Mutating a nanobody against a SUI1 domain-containing protein

The target is a eukaryotic SUI1 domain-containing protein: MLLRFICLCALIDAFADAKDDSSIGGGKVHVRVQQRNGRKCLTTVQGLADDLDVKRILKAFKKNFSCNGAIVKDDELGEIIQLSGDQRTNIREFLLDQEICMDAQVVLHGF

The starting nanobody, numbered sequentially along its chain, is: EVQLVESGGGLVQAGGSLRLSCVASGIDDDDGYMAWYRQPPGNERDWVATIWDDTPLYADSVKGRFTVSRDNAKNTLYLQMNSLEPEDTATYYCWDLDYDIWGQGTLVTVSS

Predicted starting complex, target first:
Amino acid sequence: MLLRFICLCALIDAFADAKDDSSIGGGKVHVRVQQRNGRKCLTTVQGLADDLDVKRILKAFKKNFSCNGAIVKDDELGEIIQLSGDQRTNIREFLLDQEICMDAQVVLHGF
Amino acid sequence: EVQLVESGGGLVQAGGSLRLSCVASGIDDDDGYMAWYRQPPGNERDWVATIWDDTPLYADSVKGRFTVSRDNAKNTLYLQMNSLEPEDTATYYCWDLDYDIWGQGTLVTVSS
């Protein structure tokens, strides 16, 4: 029971934090890793600009990082990319290399 | 062999309800990341709902009408669809992130 509460809180905190940042930063990209069931990790990317083709970005992530992934959509948080594994470093390098955002816009969260 | 099989689709009038099932075999993942997608005729697959552990997420177009749930004892993912509209007409697929596998799909047709 305690582990389930911890996992739920971590997921809820990730979405809540992203929502709060959107009101101030405008264009901050949050990259967060959450761990589940021991070694499995889920990396979440939130805050990509509305004019970006998120499906193409996901396709590139899967190809370049050799991982699986999905897009989920939320009214308040926008389109969120979720990737298998810890992809924080790979995502940051990709976003900067492709000039999708500036280094100052990328926020890495370390779980 | 890991396999996903969807069922429960069919023809229903607008305002009606359907419950889809996705039976997983070869998977014993109580906390797995699973999702429902749908592909309307002539269009790409669109995300519908996700469940990771016990936490669901929904596309805005289905919030309040659809409910995703999981019965780990039966290795089955469910999608309860209420207040169906013609725009919900699609082939519905379930998907597992960890195995990156799709079911064969189940067709839902909502008549006006």
């Amino acid at each position: 029971m305690l582990l389930r509460f911890i996992c739920l809180c971590a997921l809820i905190d990730a979405f809540a934090d992203a929502k709060d940042d959107s009101s101030i930063g405008g264009g901050k990209v949050h990259v967060r890793v959450q761990q589940r069931n021991g070694r499995k990790c889920l990396t979440t990317v939130q805050g990509l600009a509305d004019d970006l083709d998120v499906k193409r970005i996901l396709k590139a992530f899967k190809k370049n990082f050799s991982c699986n992934g999905a897009i989920v959509k939320d009214d308040e948080l926008g389109e969120i990319i979720q990737l298998s594994g810890d992809q924080r470093t790979n995502i940051r390098e990709f976003l900067l290399d492709q000039e999708i955002c500036m280094d100052a816009q990328v926020v890495l969260h370390g779980f | 062999e890991v396999q996903l099989v969807e069922s429960g689709g069919g023809l229903v009038q607008a305002g009606g309800s359907l419950r889809l099932s996705c039976v997983a075999s070869g998977i014993d993942d109580d906390d797995g990341y699973m999702a429902w997608y749908r592909q309307p005729p002539g269009n790409e697959r669109d995300w519908v709902a996700t469940i990771w552990d016990d936490t669901p997420l929904y596309a805005d177009s289905v919030k309040g009408r659809f409910t995703v749930s999981r019965d780990n004892a039966k290795n089955t993912l469910y999608l309860q669809m209420n207040s169906l509209e013609p725009e919900d007409t699609a082939t519905y697929y379930c998907w597992d992130l960890d195995y990156d596998i799709w079911g064969q799909g189940t067709l839902v047709t909502v008549s006006s």

All structures and effects on binding here are a prediction model's best guesses, not measurements.

Problem: What does p.Tyr33Asp do in the nanobody's CDR1?

Solution: The design is predicted to bind more weakly. In the template, our best design so far, Tyr33 rests against the target's Leu42, Ala70 and Gln82 and hydrogen-bonds to Gln82. Short, charged aspartate probably cannot cover this partly hydrophobic patch, and no reliable complex emerges.

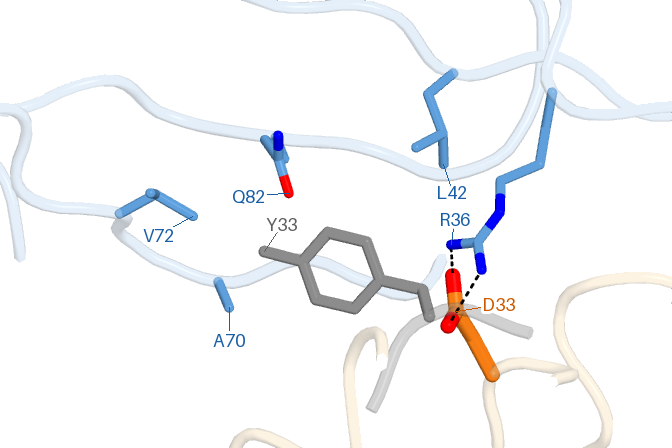
p.Tyr33Asp near Leu42, Ala70 and Gln82, with the old side chain gray, the new one orange and target residues blue. Each close-up shows one of several predicted models, with close polar atoms joined by dashes; the description keeps to bonds found in a majority of the models.

Problem: How does p.Asp54Ser in CDR2 fare?

Solution: Predicted binding is about the same. Neither side chain holds a lasting contact with the target, which may explain the indifference, although the nanobody's Asp31 stops packing against target Arg36. The template keeps Asp54.

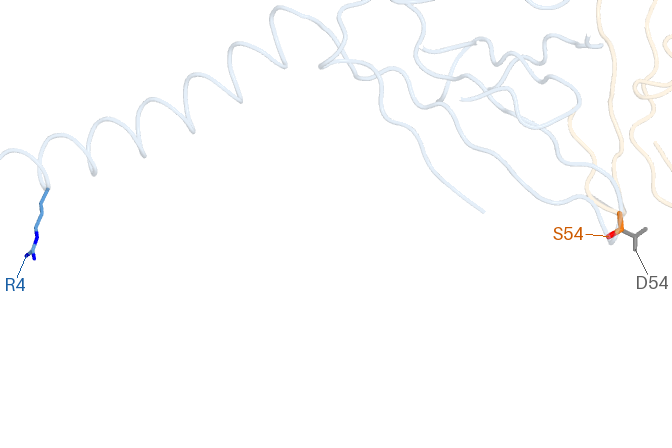
p.Asp54Ser with target Arg4.

Problem: What about p.Asp29Glu/p.Asp53Tyr, in CDR1 and CDR2?

Solution: Weaker binding is predicted, with an uncertain pose. Asp29 formed salt bridges with target Arg36 and Lys40, while Asp53 had no stable partner. Glutamate keeps the charge but lengthens the reach, and tyrosine adds bulk. Either could be responsible.

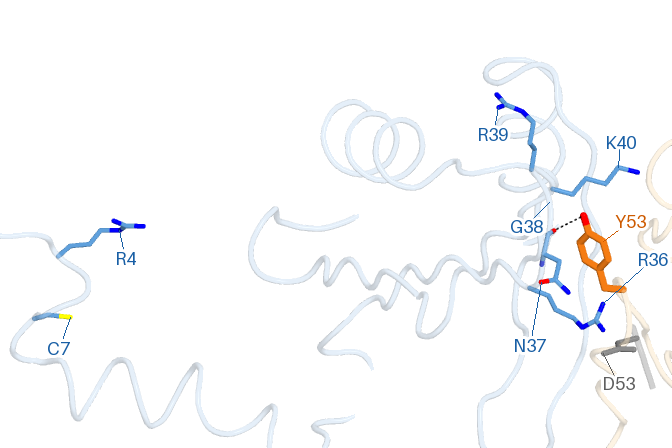
p.Asp53Tyr with target Arg36, Asn37, Arg39 and Lys40.

Problem: What follows from p.Asp100Asn in CDR3?

Solution: This design is expected to bind more weakly, and cannot be placed with confidence. Asp100 lay against target Asn68. Asparagine is similar in size, so the lost charge may matter, but that contact does not explain why.

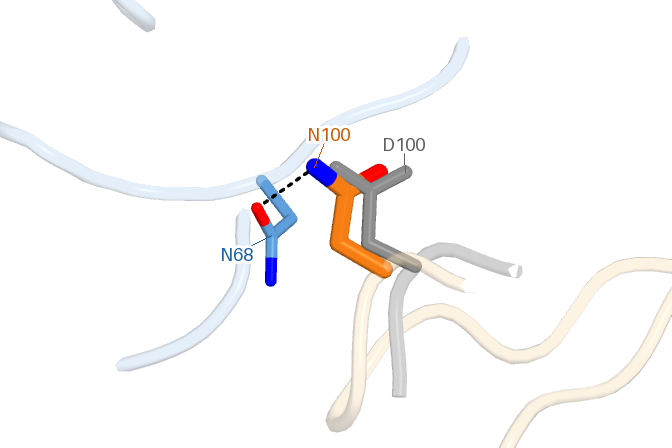
p.Asp100Asn beside target Asn68.

Problem: How does the CDR1 and CDR2 pair p.Tyr33Ser/p.Asp54Glu compare?

Solution: The prediction is weaker binding, with no dependable pose. Serine removes the ring that covered target Leu42, Ala70 and Gln82, whereas Asp54 had no regular contact to lose. Position 33 is the likelier cause, though the pair cannot establish that.

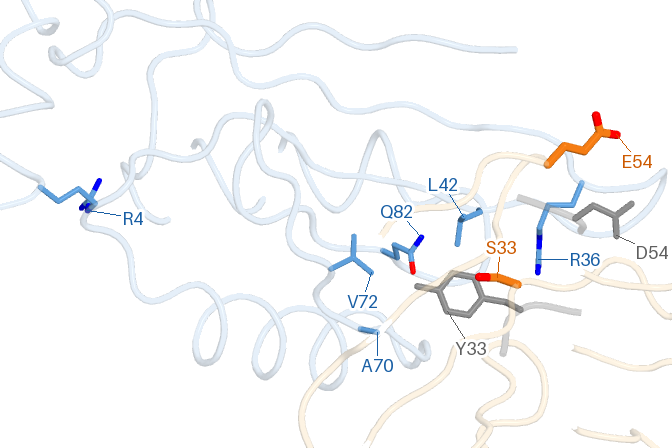
p.Tyr33Ser/p.Asp54Glu with target Arg4, Leu42, Ala70 and Gln82.

Problem: And p.Tyr33Phe/p.Thr55Ile, in the same loops?

Solution: It is predicted to bind more weakly, and its placement is doubtful. Phenylalanine retains the ring but lacks the hydroxyl, a likely partner for target Gln82. Thr55 made no persistent target contact, but the bulkier, nonpolar isoleucine could also contribute.

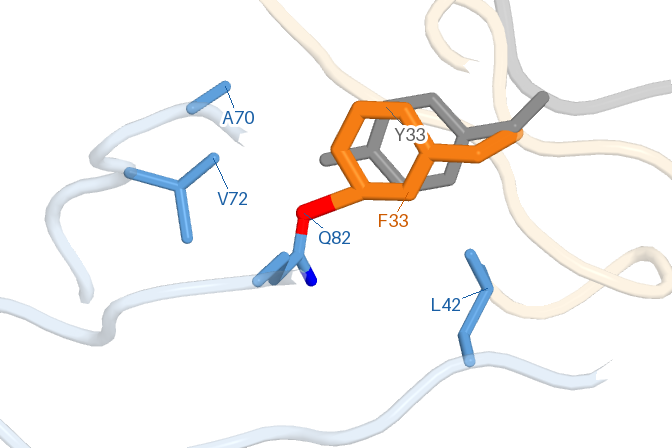
p.Tyr33Phe near target Leu42, Ala70 and Gln82.

Problem: What happens with p.Asp98Asn in CDR3?

Solution: Predicted binding weakens. Asp98 paired with the target's positively charged Arg36 and Lys40 and also packed against Lys40. A neutral amide cannot form salt bridges, which plausibly explains why no convincing pose is found.

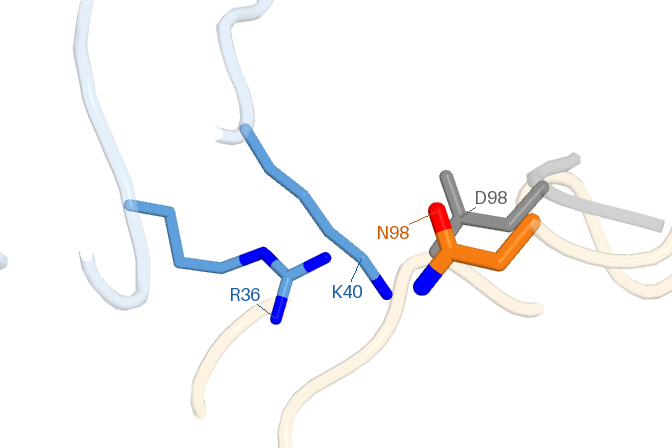
p.Asp98Asn laid onto the earlier design's pose, with target Arg36 and Lys40.

Problem: What is the effect of p.Trp52Leu in CDR2?

Solution: The design is predicted to bind much more tightly, and becomes the template. Trp52 touched target Gln34, Arg36 and Leu42, while leucine packs against Arg36. The nanobody's Asp31 also loses its hold on Arg36, and Tyr33 its contact with Ala70. These losses do not explain the gain, but perhaps a smaller hydrophobic side chain lets the surfaces settle together more comfortably.

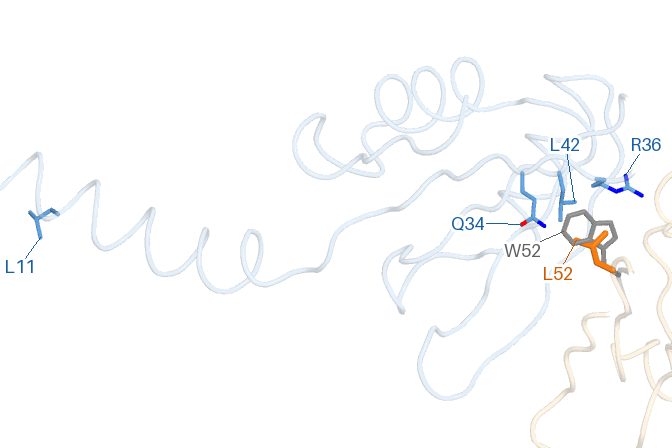
p.Trp52Leu with target Gln34, Arg36 and Leu42.

Problem: How does p.Leu57Gln in CDR2 compare with this template?

Solution: It is expected to bind more weakly. Leu57 made a hydrophobic contact with Val72 on a target strand. Glutamine gives that up and only grazes target Gln82, suggesting that a nonpolar side chain suits this spot.

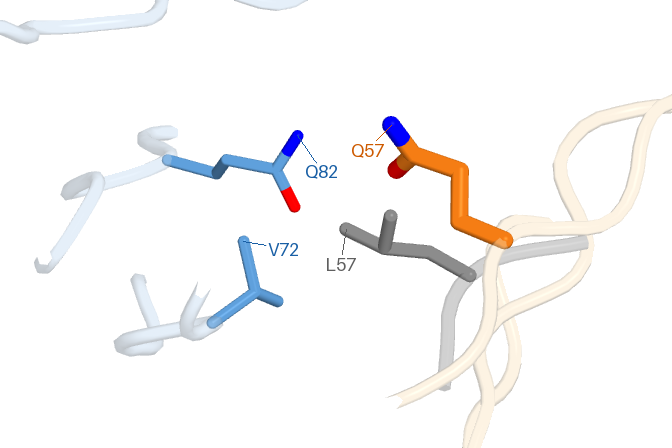
p.Leu57Gln with target Val72 and Gln82.

Problem: What does p.Asp31Leu do in CDR1?

Solution: Tighter binding is predicted, and the mutation joins the template. Asp31 had been leaning on target Asn37. Leucine finds no consistent partner, but the nanobody's Asp53 gains a hydrogen bond to Asn37. The benefit may therefore be indirect, through a rearrangement of the loops.

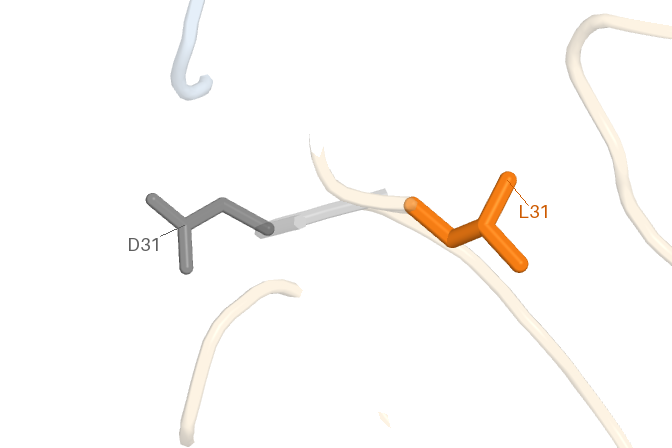
p.Asp31Leu with the old binder laid onto the new pose, and no target residue near enough to draw.

Problem: How does p.Leu97Phe in CDR3 turn out?

Solution: The design is predicted to bind far more weakly. Leu97 nestled against target Asn68, Gly69 and Ser84, with a backbone hydrogen bond to Asn68. Phenylalanine keeps these and also reaches target Leu42 and Leu83, while the nanobody's Trp95 now touches Asn68. However, its Asp98 loses a backbone hydrogen bond to Asn68. The ring may push CDR3 out of position despite the added packing.

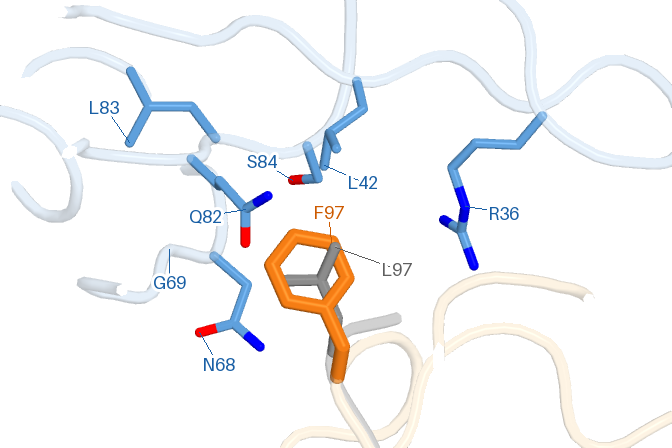
p.Leu97Phe among target Leu42, Asn68, Gly69, Leu83 and Ser84.

Problem: What comes of p.Leu52Asn in CDR2?

Solution: Binding is predicted to weaken. In this template, Leu52 sits against target Arg36 and Leu42, whereas asparagine merely brushes them and Gln34. Taken with the tryptophan result, this suggests a preference for a medium-sized, nonpolar side chain.

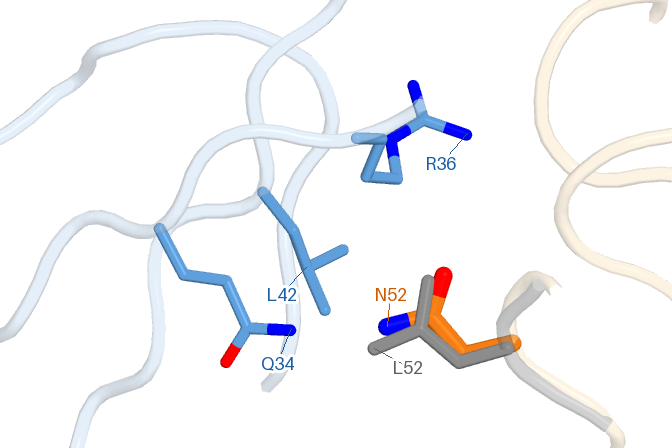
p.Leu52Asn with target Gln34, Arg36 and Leu42.

Problem: How does p.Tyr33Asn in CDR1 fare?

Solution: Much weaker binding is predicted, without a trustworthy pose. Tyr33 was covering target Leu42 and Gln82 and hydrogen-bonding to the latter. Asparagine fails to replace it, as aspartate did, so the trouble is probably the missing ring and reach rather than charge alone.

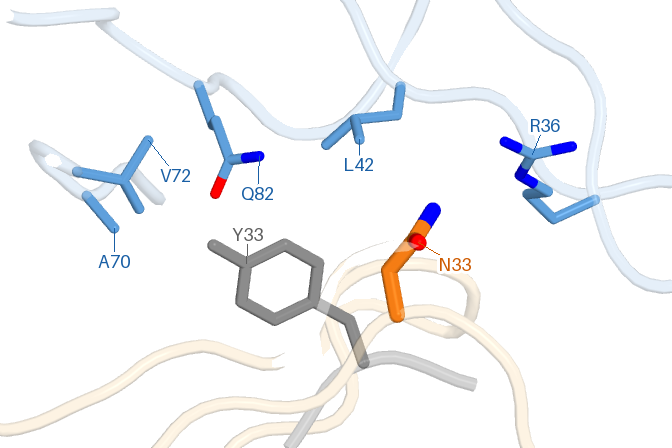
p.Tyr33Asn near target Leu42 and Gln82.

Problem: What about p.Tyr33Met/p.Asp98Pro, in CDR1 and CDR3?

Solution: This design is expected to bind much more weakly, and its pose is unresolved. Methionine lacks the ring and hydroxyl that Tyr33 presented to target Leu42 and Gln82. Proline removes the charge facing target Arg36 and Lys40 and constrains a backbone that hydrogen-bonded to Asn68. Their separate effects are unknown.

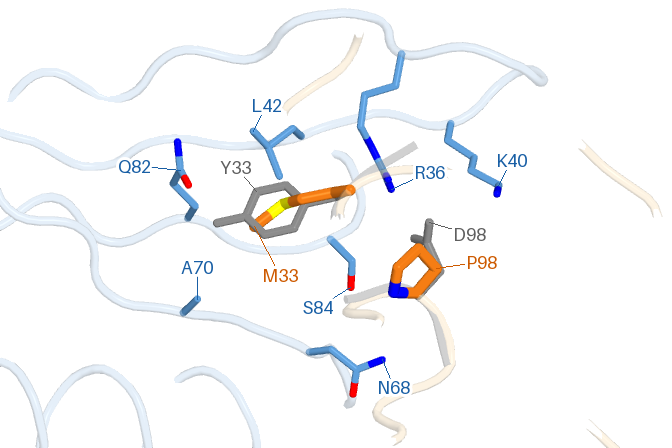
p.Tyr33Met/p.Asp98Pro laid onto the earlier design's pose, with target Arg36, Lys40, Leu42, Asn68 and Gln82.

Problem: And p.Tyr33Phe/p.Asp98Ser at those positions?

Solution: Predicted binding is again far weaker, with no credible placement. Phenylalanine cannot offer a hydroxyl to target Gln82, and serine cannot form salt bridges with target Arg36 and Lys40. Both losses could matter, and this pair does not separate them.

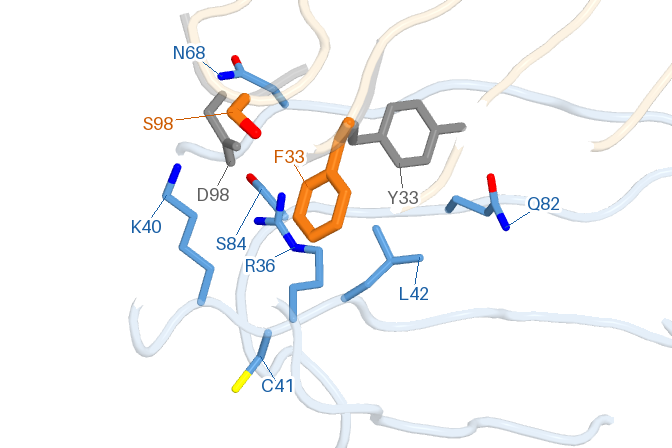
p.Tyr33Phe/p.Asp98Ser laid onto the earlier design's pose, with target Arg36, Lys40, Leu42 and Gln82.

Problem: What does p.Asp30Leu/p.Gly32Asp do in CDR1?

Solution: It is predicted to bind more tightly, and both mutations are kept. Asp30 only skimmed target Lys40, and leucine does little more at Asn37 and Lys40. Gly32 had no lasting contact, but Asp32 forms salt bridges with target Arg36 and Lys40, packs against Asn37 and hydrogen-bonds to its backbone. Meanwhile, the nanobody's Leu52 comes away from Arg36. The new charge pairing is a plausible source of the gain, though neither mutation is tested alone.

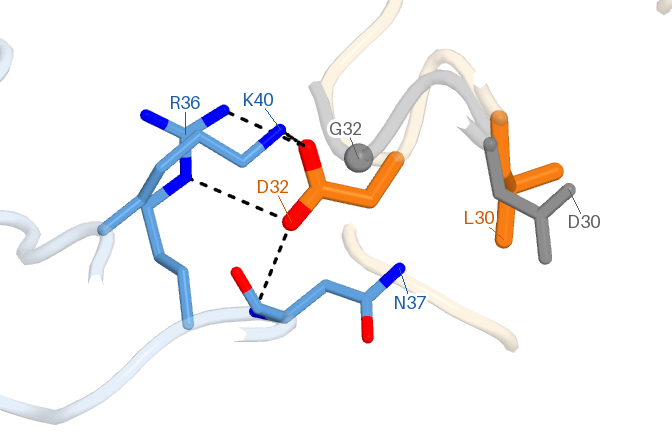
p.Asp30Leu/p.Gly32Asp with target Arg36, Asn37 and Lys40.

The best design overall carries p.Asp30Leu/p.Asp31Leu/p.Gly32Asp/p.Trp52Leu. It has a confidently modelled interface and is predicted to bind much more tightly than the starting nanobody.

Its sequence is: EVQLVESGGGLVQAGGSLRLSCVASGIDDLLDYMAWYRQPPGNERDWVATILDDTPLYADSVKGRFTVSRDNAKNTLYLQMNSLEPEDTATYYCWDLDYDIWGQGTLVTVSS

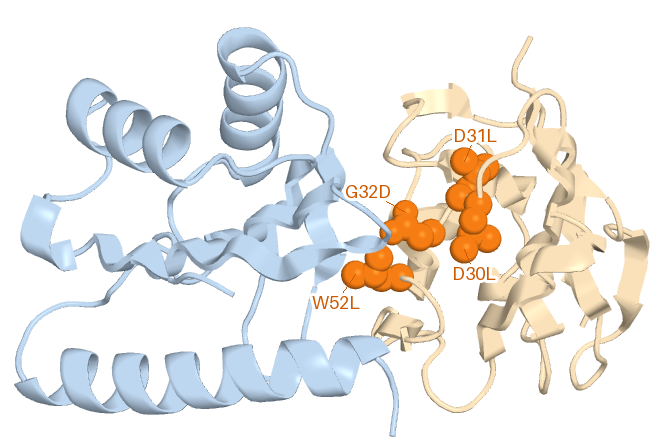
The final complex, with the target pale blue, the nanobody pale orange and side chains that differ from the start as orange spheres.

The predictions favor well-placed negative charge facing the target's Arg36 and Lys40, supplied by the nanobody's Asp32 and Asp98. Placement seems to count for more than total charge, since the best design does without aspartates at 30 and 31. Nanobody Asp100 is also favored, and in the final model it pairs with target Lys62.

Along the target's strands, the predictions favor the nanobody's Tyr33 against Leu42 and Gln82, and its Leu57 against Val72. Leucine is also preferred at nanobody position 52, and at 97 beside target Asn68, Gly69 and Ser84. Other nanobody contacts appear in the model but are untested: Trp95 on Gly69 and Ala70, Trp47 on Val72 and Lys73, and salt bridges from Glu44 to Lys55 and Lys63 to Asp75.

On the nanobody, the predictions argue against replacing Tyr33, neutralizing Asp98 or Asp100, putting a polar amide at 52 or 57, and using tryptophan at 52 or phenylalanine at 97, where leucine is predicted to bind much more tightly.